# A nanobody interface on a Fur family regulator

The surface covered on this Fur family transcriptional regulator from Erysipelotrichaceae comprises two helical stretches, the loop between them and neighbouring strands. The binder is a nanobody, and both chains are numbered sequentially, without an antibody numbering scheme.

Target: MRKSSKQRDMIMNYMYGACEHVSAEQIFKDLNASGQKISLATVYRNLNILVEMNEIKKIAHSNEGYRYDITCRPHYHLHCIKCDRIVDLEIPYDEELQKMLIAKSGLAISSHSVMAEGVCEKCAGKKK

Starting nanobody: QVQLVESGGGLVQAGGSLRLSCAASRSISSSTIFGWYRQAPGKQRELVADIDPKGDTYYADSVKGRFTIARDNAKNTAYLQMNSLKPEDTAVYYCNALDIDYDGRELWGQGTQVTVSS

Computed backbone of the complex, before any changes:
């Protein structure tokens, strides 16, 4: 397992904030525009390490090189008992719950999710 | 089997100029980042500049405004124009080629000495 690095963490945090697939050039430009000092090669080296670690995916683009996609933490969901739709809840991923699951089970748990049961905004909103 | 060959190093007076060249011995991926690094005696190797296939560049603060990196894709060659040289620029300069495709393959040259006399 490779050691953590400040520059690698910086790239990870950028990608979590974007939550979309991005090019290495966009990462380079945005980080340097924000006042970071990171070379092109350093961006690419750390992206390759993150791909090797299975933290991100490298997606071939037919004529423009590569894009990199981070698996965002699962958003929590609501199953609407009225319309049977599944909608996203705007609730941040609970990292403390994730830590507790690992600590209590002793297992290598990579993520968790929550599916709530209830009534979605569309079905409830018509009542006003 | 691809080799990087640096040239253009040497001895120069402070305030002078040198142009380093780094030629790949065979055709290399069009998706290559060329970089110049340097290592002074007793110091760690440091990045001087790099350039991607589209021509985006990055420079270390210590060389901004004095050094210019360029590439000629048809010749598989990178250049470092070094102007307003200072004694602290004295180092072995290394060319680096990083393949940004599938495996991230990286090549290093053997280095060329640059000595700036005061």
């Amino acid at each position: 397992m490779r050691k953590s690095s400040k520059q690698r963490d910086m790239i990870m945090n950028y990608m979590y904030g974007a939550c979309e697939h991005v090019s290495a050039e966009q990462i380079f430009k945005d980080l340097n525009a924000s006042g970071q000092k990171i070379s092109l090669a350093t961006v690419y080296r750390n992206l390759n390490i993150l791909v090797e670690m299975n933290e991100i995916k490298k997606i071939a683009h037919s004529n423009e090189g590569y894009r990199y996609d981070i698996t965002c933490r699962p958003h929590y969901h609501l199953h609407c008992i009225k319309c049977d739709r599944i909608v996203d809840l705007e609730i941040p991923y609970d990292e403390e719950l994730q830590k507790m699951l690992i600590a209590k089970s002793g297992l290598a748990i990579s993520s968790h999710s929550v599916m709530a049961e209830g009534v979605c905004e569309k079905c409830a909103g018509k009542k006003k | 089997q691809v080799q990087l060959v640096e040239s253009g190093g040497g001895l120069v007076q402070a305030g002078g100029s040198l142009r380093l060249s780094c030629a790949a011995s065979r055709s290399i991926s069009s998706s290559t980042i060329f970089g110049w690094y340097r290592q002074a005696p007793g110091k760690q190797r440091e990045l001087v500049a790099d350039i991607d296939p589209k021509g985006d560049t990055y420079y270390a603060d210590s060389v901004k405004g004095r050094f210019t990196i360029a590439r000629d894709n048809a010749k598989n060659t990178a250049y470092l124009q070094m102007n307003s040289l200072k004694p602290e620029d004295t180092a072995v300069y290394y060319c680096n080629a990083l393949d940004i495709d599938y495996d991230g393959r990286e090549l290093w040259g053997q280095g060329t000495q640059v000595t700036v006399s005061s």

On the target, one helical stretch presents E25, F28, K29 and N32, and the loop presents K37, I38 and S39. The next helix carries L40, A41, Y44, R45 and N48, and the strands supply K58 and Y66. All structures and effects described here are computed, and none has been confirmed by experiment. Each design mutates the running best, initially the starting nanobody, and is compared with it.

## CDR2 and the loop around S39

For Y58E, the predicted consequence is much weaker binding. The binder's Y58, in CDR2, lies against target F28, K37, I38 and S39, and with glutamate no reliable complex is modelled. A smaller, charged side chain probably cannot replace the broad ring, even with a lysine nearby.

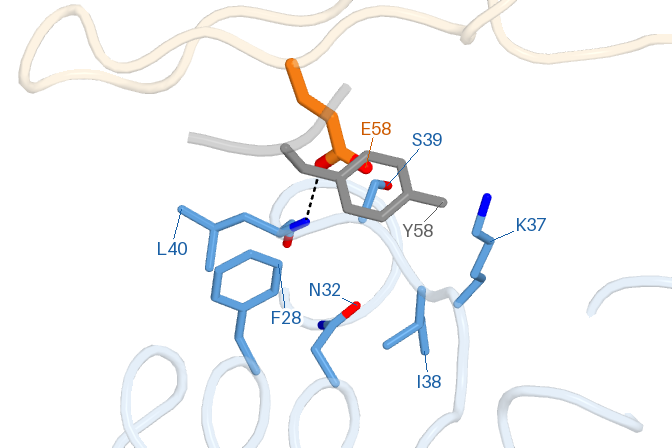
Y58E beside target F28, K37, I38 and S39, with the old side chain gray, the new one orange and target residues blue. In every panel, a dashed line is a polar contact in that particular model; only those that persist from model to model count as bonds in the text.

With D50N, the binder is expected to bind far less tightly. Its CDR2 residue D50 hydrogen-bonds to target S39 and the backbone of L40 and A41, whereas the asparagine variant finds no dependable placement. Backbone NH groups at the start of a helix favor a negatively charged acceptor, which may explain why a neutral amide of similar size falls short.

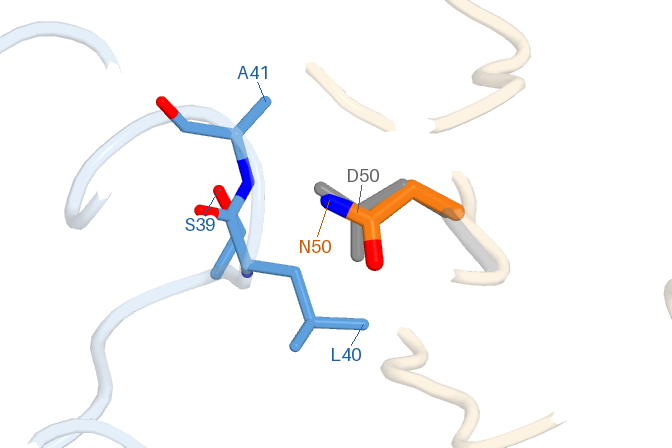
D50N, laid onto the earlier pose, with target S39, L40 and A41.

Under D56N+Y58V, predicted binding drops sharply. The binder's D56 rests on target L40, and Y58 covers F28 and the loop; after both changes, the binding mode is uncertain. Valine's short reach is a plausible cause, but the two mutations cannot be separated.

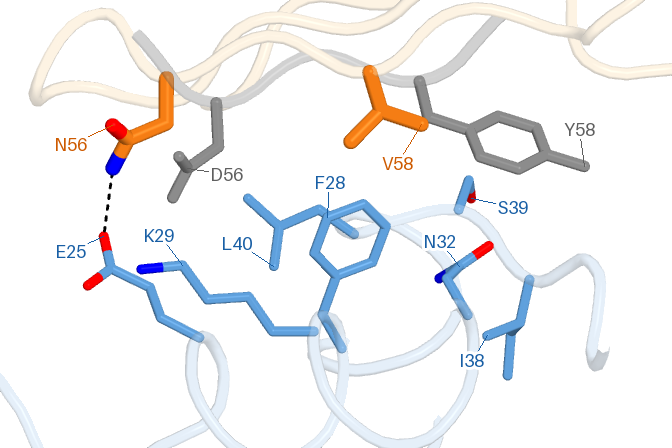
D56N+Y58V with target E25, F28, K29, I38, S39 and L40.

## CDR2 and CDR3 across the site

The predicted effect of T57W+D103P is improved binding. Binder position 57 only grazes target F28 and L40, as either threonine or tryptophan. In CDR3, D103 has no lasting contact, while proline sits against target N48 and may also stiffen the loop. Neither mutation can be credited alone, and both enter the running best.

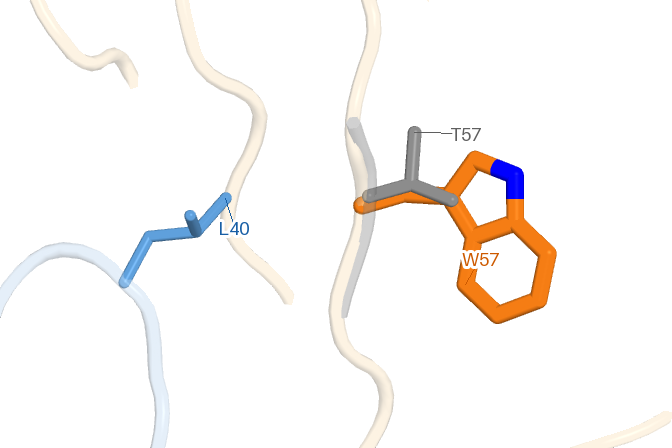
The T57W mutation with target L40.

With D52Y+Y58D, binding is expected to be far weaker. In the running best, binder D52 touches target L40, and Y58 reaches N32 as well as F28 and the loop. The variant yields no trustworthy complex, which could reflect crowding at 52, loss of the ring at 58, or both.

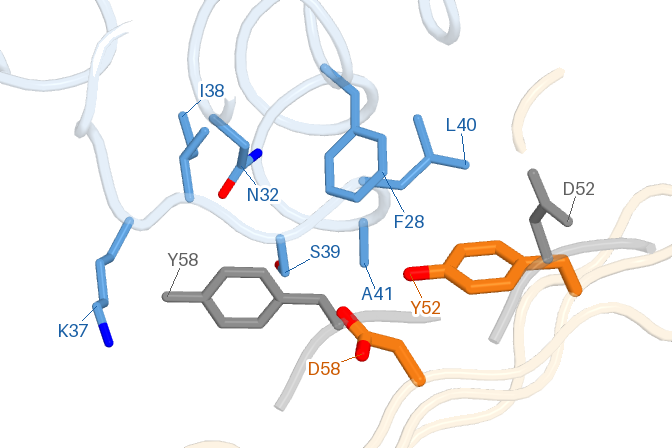
D52Y+Y58D with target F28, K37, I38, S39, L40 and A41.

Modelled binding under Y58D+N96Q falls steeply. The pair removes the same ring and lengthens the binder's N96, a CDR3 residue that hydrogen-bonds to target R45. No convincing placement emerges. This resembles the earlier replacements of Y58, although glutamine's share is unknown.

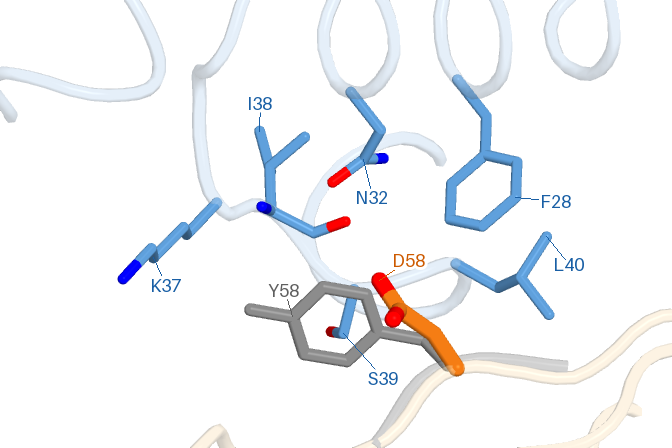
The Y58D mutation, laid onto the earlier pose, with target F28, N32, K37, I38 and S39.

For D101L, the prediction is weaker binding. The binder's D101, in CDR3, only brushes target K58 and Y66, while leucine settles against Y66. The added packing does not explain the decline; losing a negative charge near the lysine may contribute.

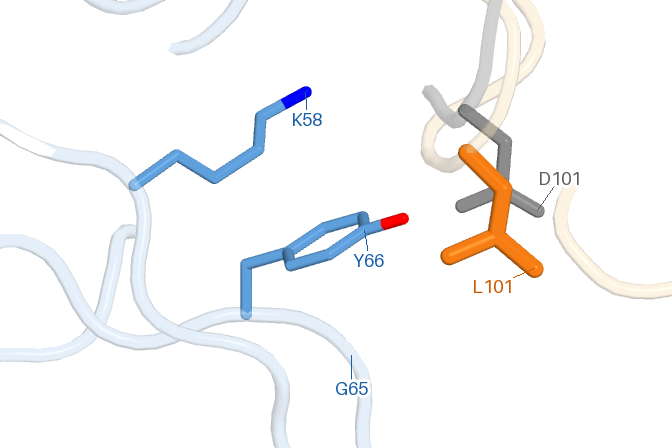
D101L with target K58, G65 and Y66.

## The helix end at L40

With D50N, now alongside W57 and P103, the binder is again expected to bind much less tightly. The aspartate still bonds to target S39 and the L40 and A41 backbone, and asparagine again leaves the complex poorly defined. The carried mutations apparently cannot compensate for this carboxylate.

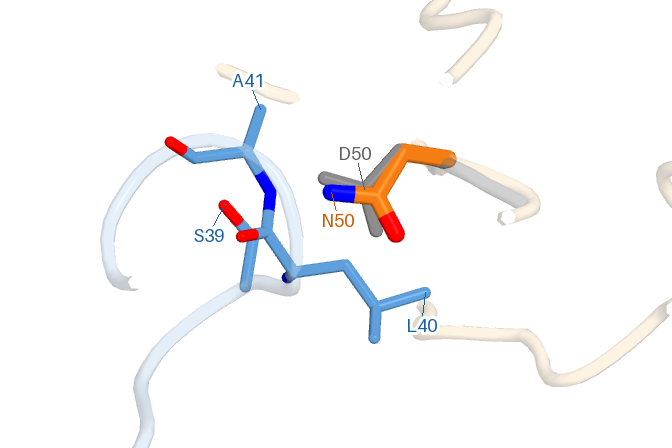
D50N, laid onto the running best's pose, with target S39, L40 and A41.

Under D56G, predicted binding goes down. Binder D56 lies against target L40, though close to the like charge of E25. Glycine removes that repulsion but scarcely reaches L40, suggesting that side-chain contact here is worth more than relief of the charge.

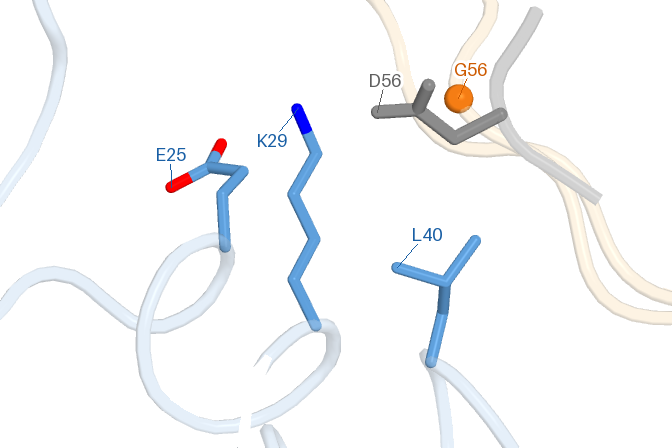
D56G with target E25, K29 and L40.

The computed consequence of D50R is a large loss of binding. The binder gives up the aspartate that bonds to target S39, L40 and A41, and no reliable arrangement results. Arginine is long, positive and a hydrogen-bond donor, so it seems ill suited to backbone NH groups with target R45 nearby.

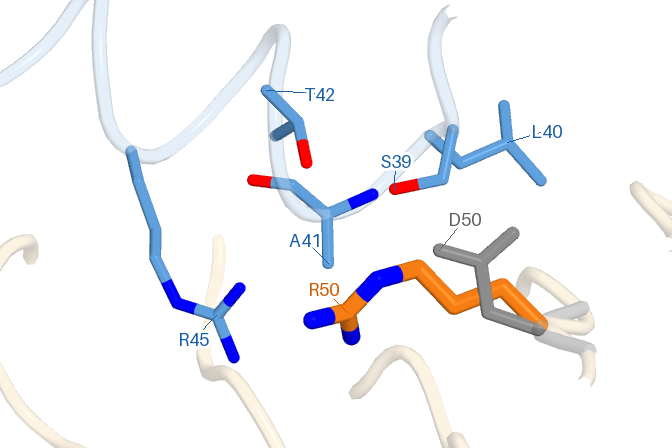
D50R, laid onto the earlier pose, with target S39, L40, A41 and R45.

With D52T, the binder is expected to bind far more weakly. Threonine touches target L40 as aspartate does, but other contacts disappear. Binder L47 leaves target S39, and binder D50 loses both its packing and its backbone hydrogen bond with L40. The branched side chain may shift how CDR2 sits on the helix end.

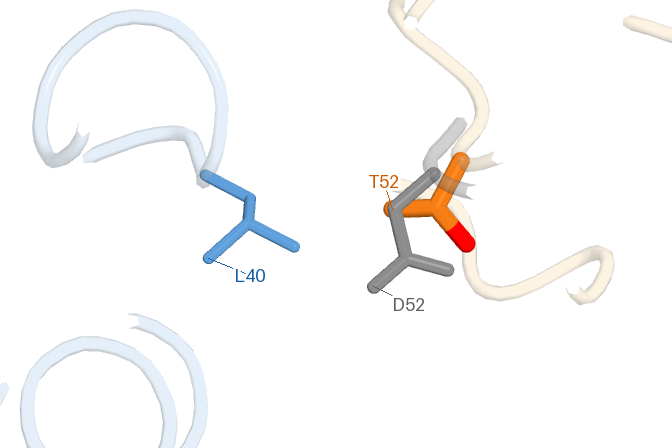
D52T with target L40.

## CDR1, CDR2 and CDR3 around the helices

Under S31N, predicted binding goes up. The binder's S31, in CDR1, has no persistent target contact, and the longer asparagine just reaches target Y66. So faint a contact does not fully explain the gain. N31 joins W57 and P103 in the running best.

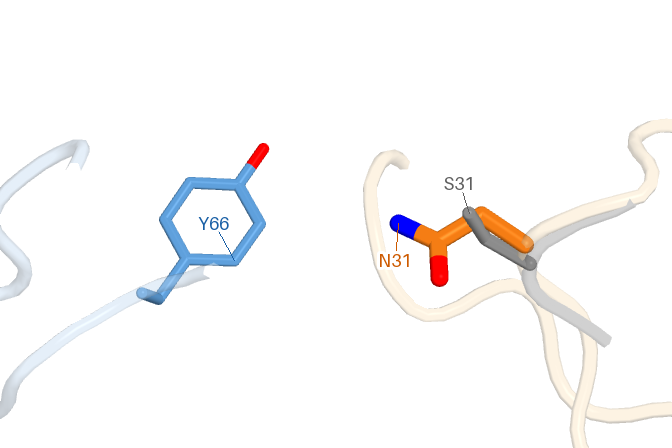
S31N with target Y66.

For D56L, the modelled result is stronger binding. In the running best, binder D56 touches target L40 and forms a salt bridge with K29. Leucine gives up the bridge but packs against E25, F28, K29 and L40. Taken with the glycine result, this suggests that the position benefits from nonpolar bulk, which can cover F28, L40 and the aliphatic parts of the charged residues. L56 is carried forward.

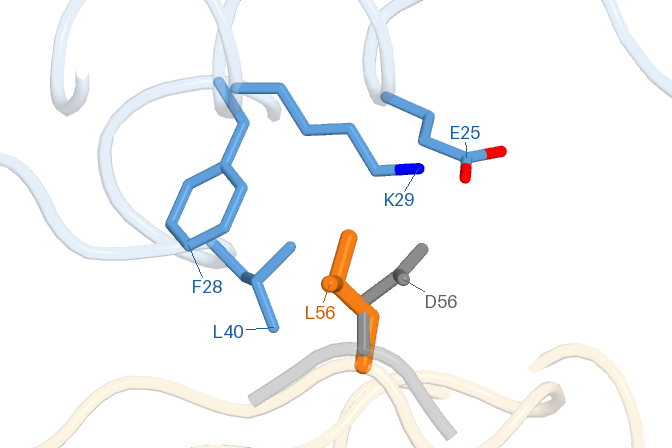
D56L with target E25, F28, K29 and L40.

With D52S, the binder is expected to bind about as tightly as before. Serine keeps the contact with target L40, so the charge at binder position 52 appears dispensable. The contrast with threonine points to shape, although that design lacks N31 and L56. The running best keeps D52.

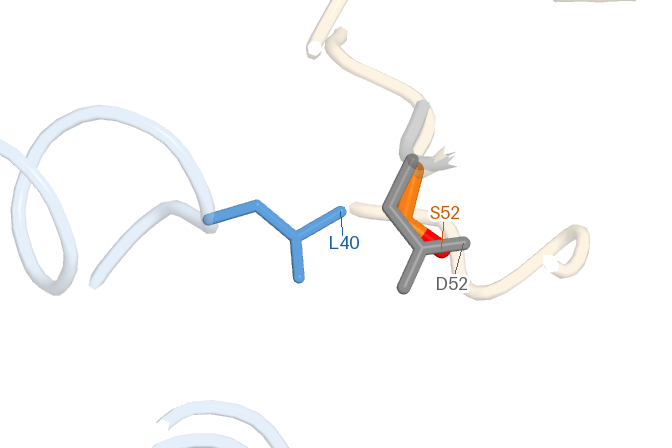
D52S with target L40.

Predicted binding with N96Y declines. The binder's N96 hydrogen-bonds to target R45, whereas tyrosine lies against A41, and binder L98 gains contact with R45. The new packing apparently does not repay the lost polar interaction.

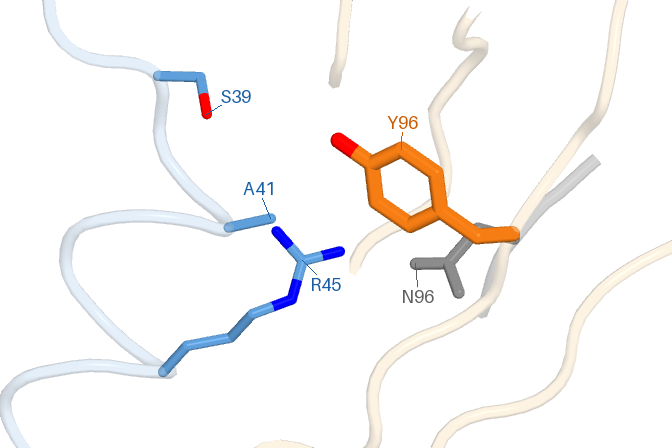
N96Y with target S39, A41 and R45.

For Y58R, binding is computed to be much weaker. Arginine at this binder position still contacts target F28, K37, I38 and S39, and it hydrogen-bonds to N32 and the I38 backbone. Meanwhile, binder D52 comes close to the like charge of target E25. That repulsion, a positive charge near K37 and the loss of a flat aromatic face may together outweigh the new bonds.

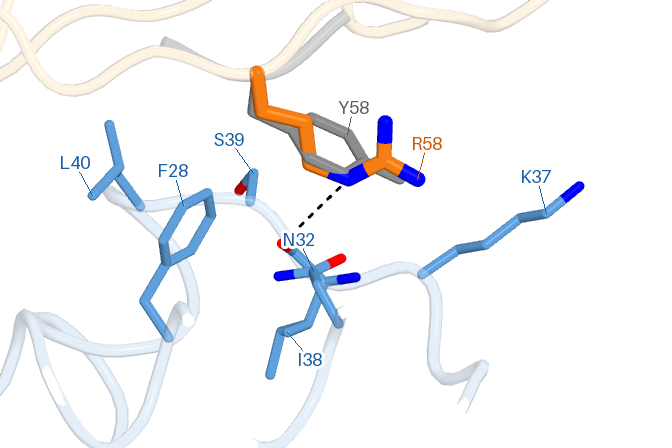
Y58R with target F28, N32, K37, I38 and S39.

## The interface as a whole

The best design overall carries S31N+D56L+T57W+D103P. Its complex is modelled with confidence, and it is predicted to bind far better than the starting nanobody.

Final nanobody: QVQLVESGGGLVQAGGSLRLSCAASRSISSNTIFGWYRQAPGKQRELVADIDPKGLWYYADSVKGRFTIARDNAKNTAYLQMNSLKPEDTAVYYCNALDIDYPGRELWGQGTQVTVSS

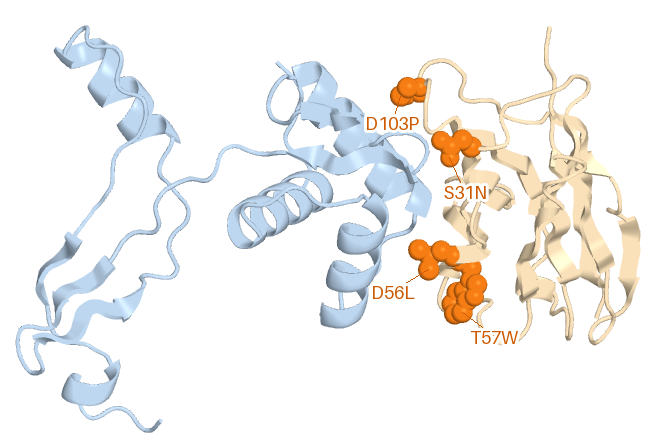
The final complex, with the target pale blue, the binder pale orange and side chains that differ from the start as orange spheres.

The predictions favor an aspartate at binder position 50, accepting hydrogen bonds from target S39 and the L40 and A41 backbone, and a tyrosine at 58, spanning F28, N32 and the loop. Every design that replaces either fares far worse. Beside them, they favor leucine at 56 and a small, unbranched aspartate or serine at 52. N31 also helps, as do W57 and P103 as a pair.

Target R45 is met by polar partners: hydrogen bonds from binder Y37 and N96 and a salt bridge from E106. Binder D61 pairs with target K37, while I33, L98 and I100 cover the patch formed by target L40, A41 and Y44. Of these binder positions, only 96 is varied, so the others are supported by modelled contacts alone.

The predictions argue against an amide or positive charge at binder position 50, threonine at 52, glycine at 56 and charged side chains at 58. They also disfavor trading the polar N96 or D101 for a bulkier, less polar residue, even when it makes new contacts.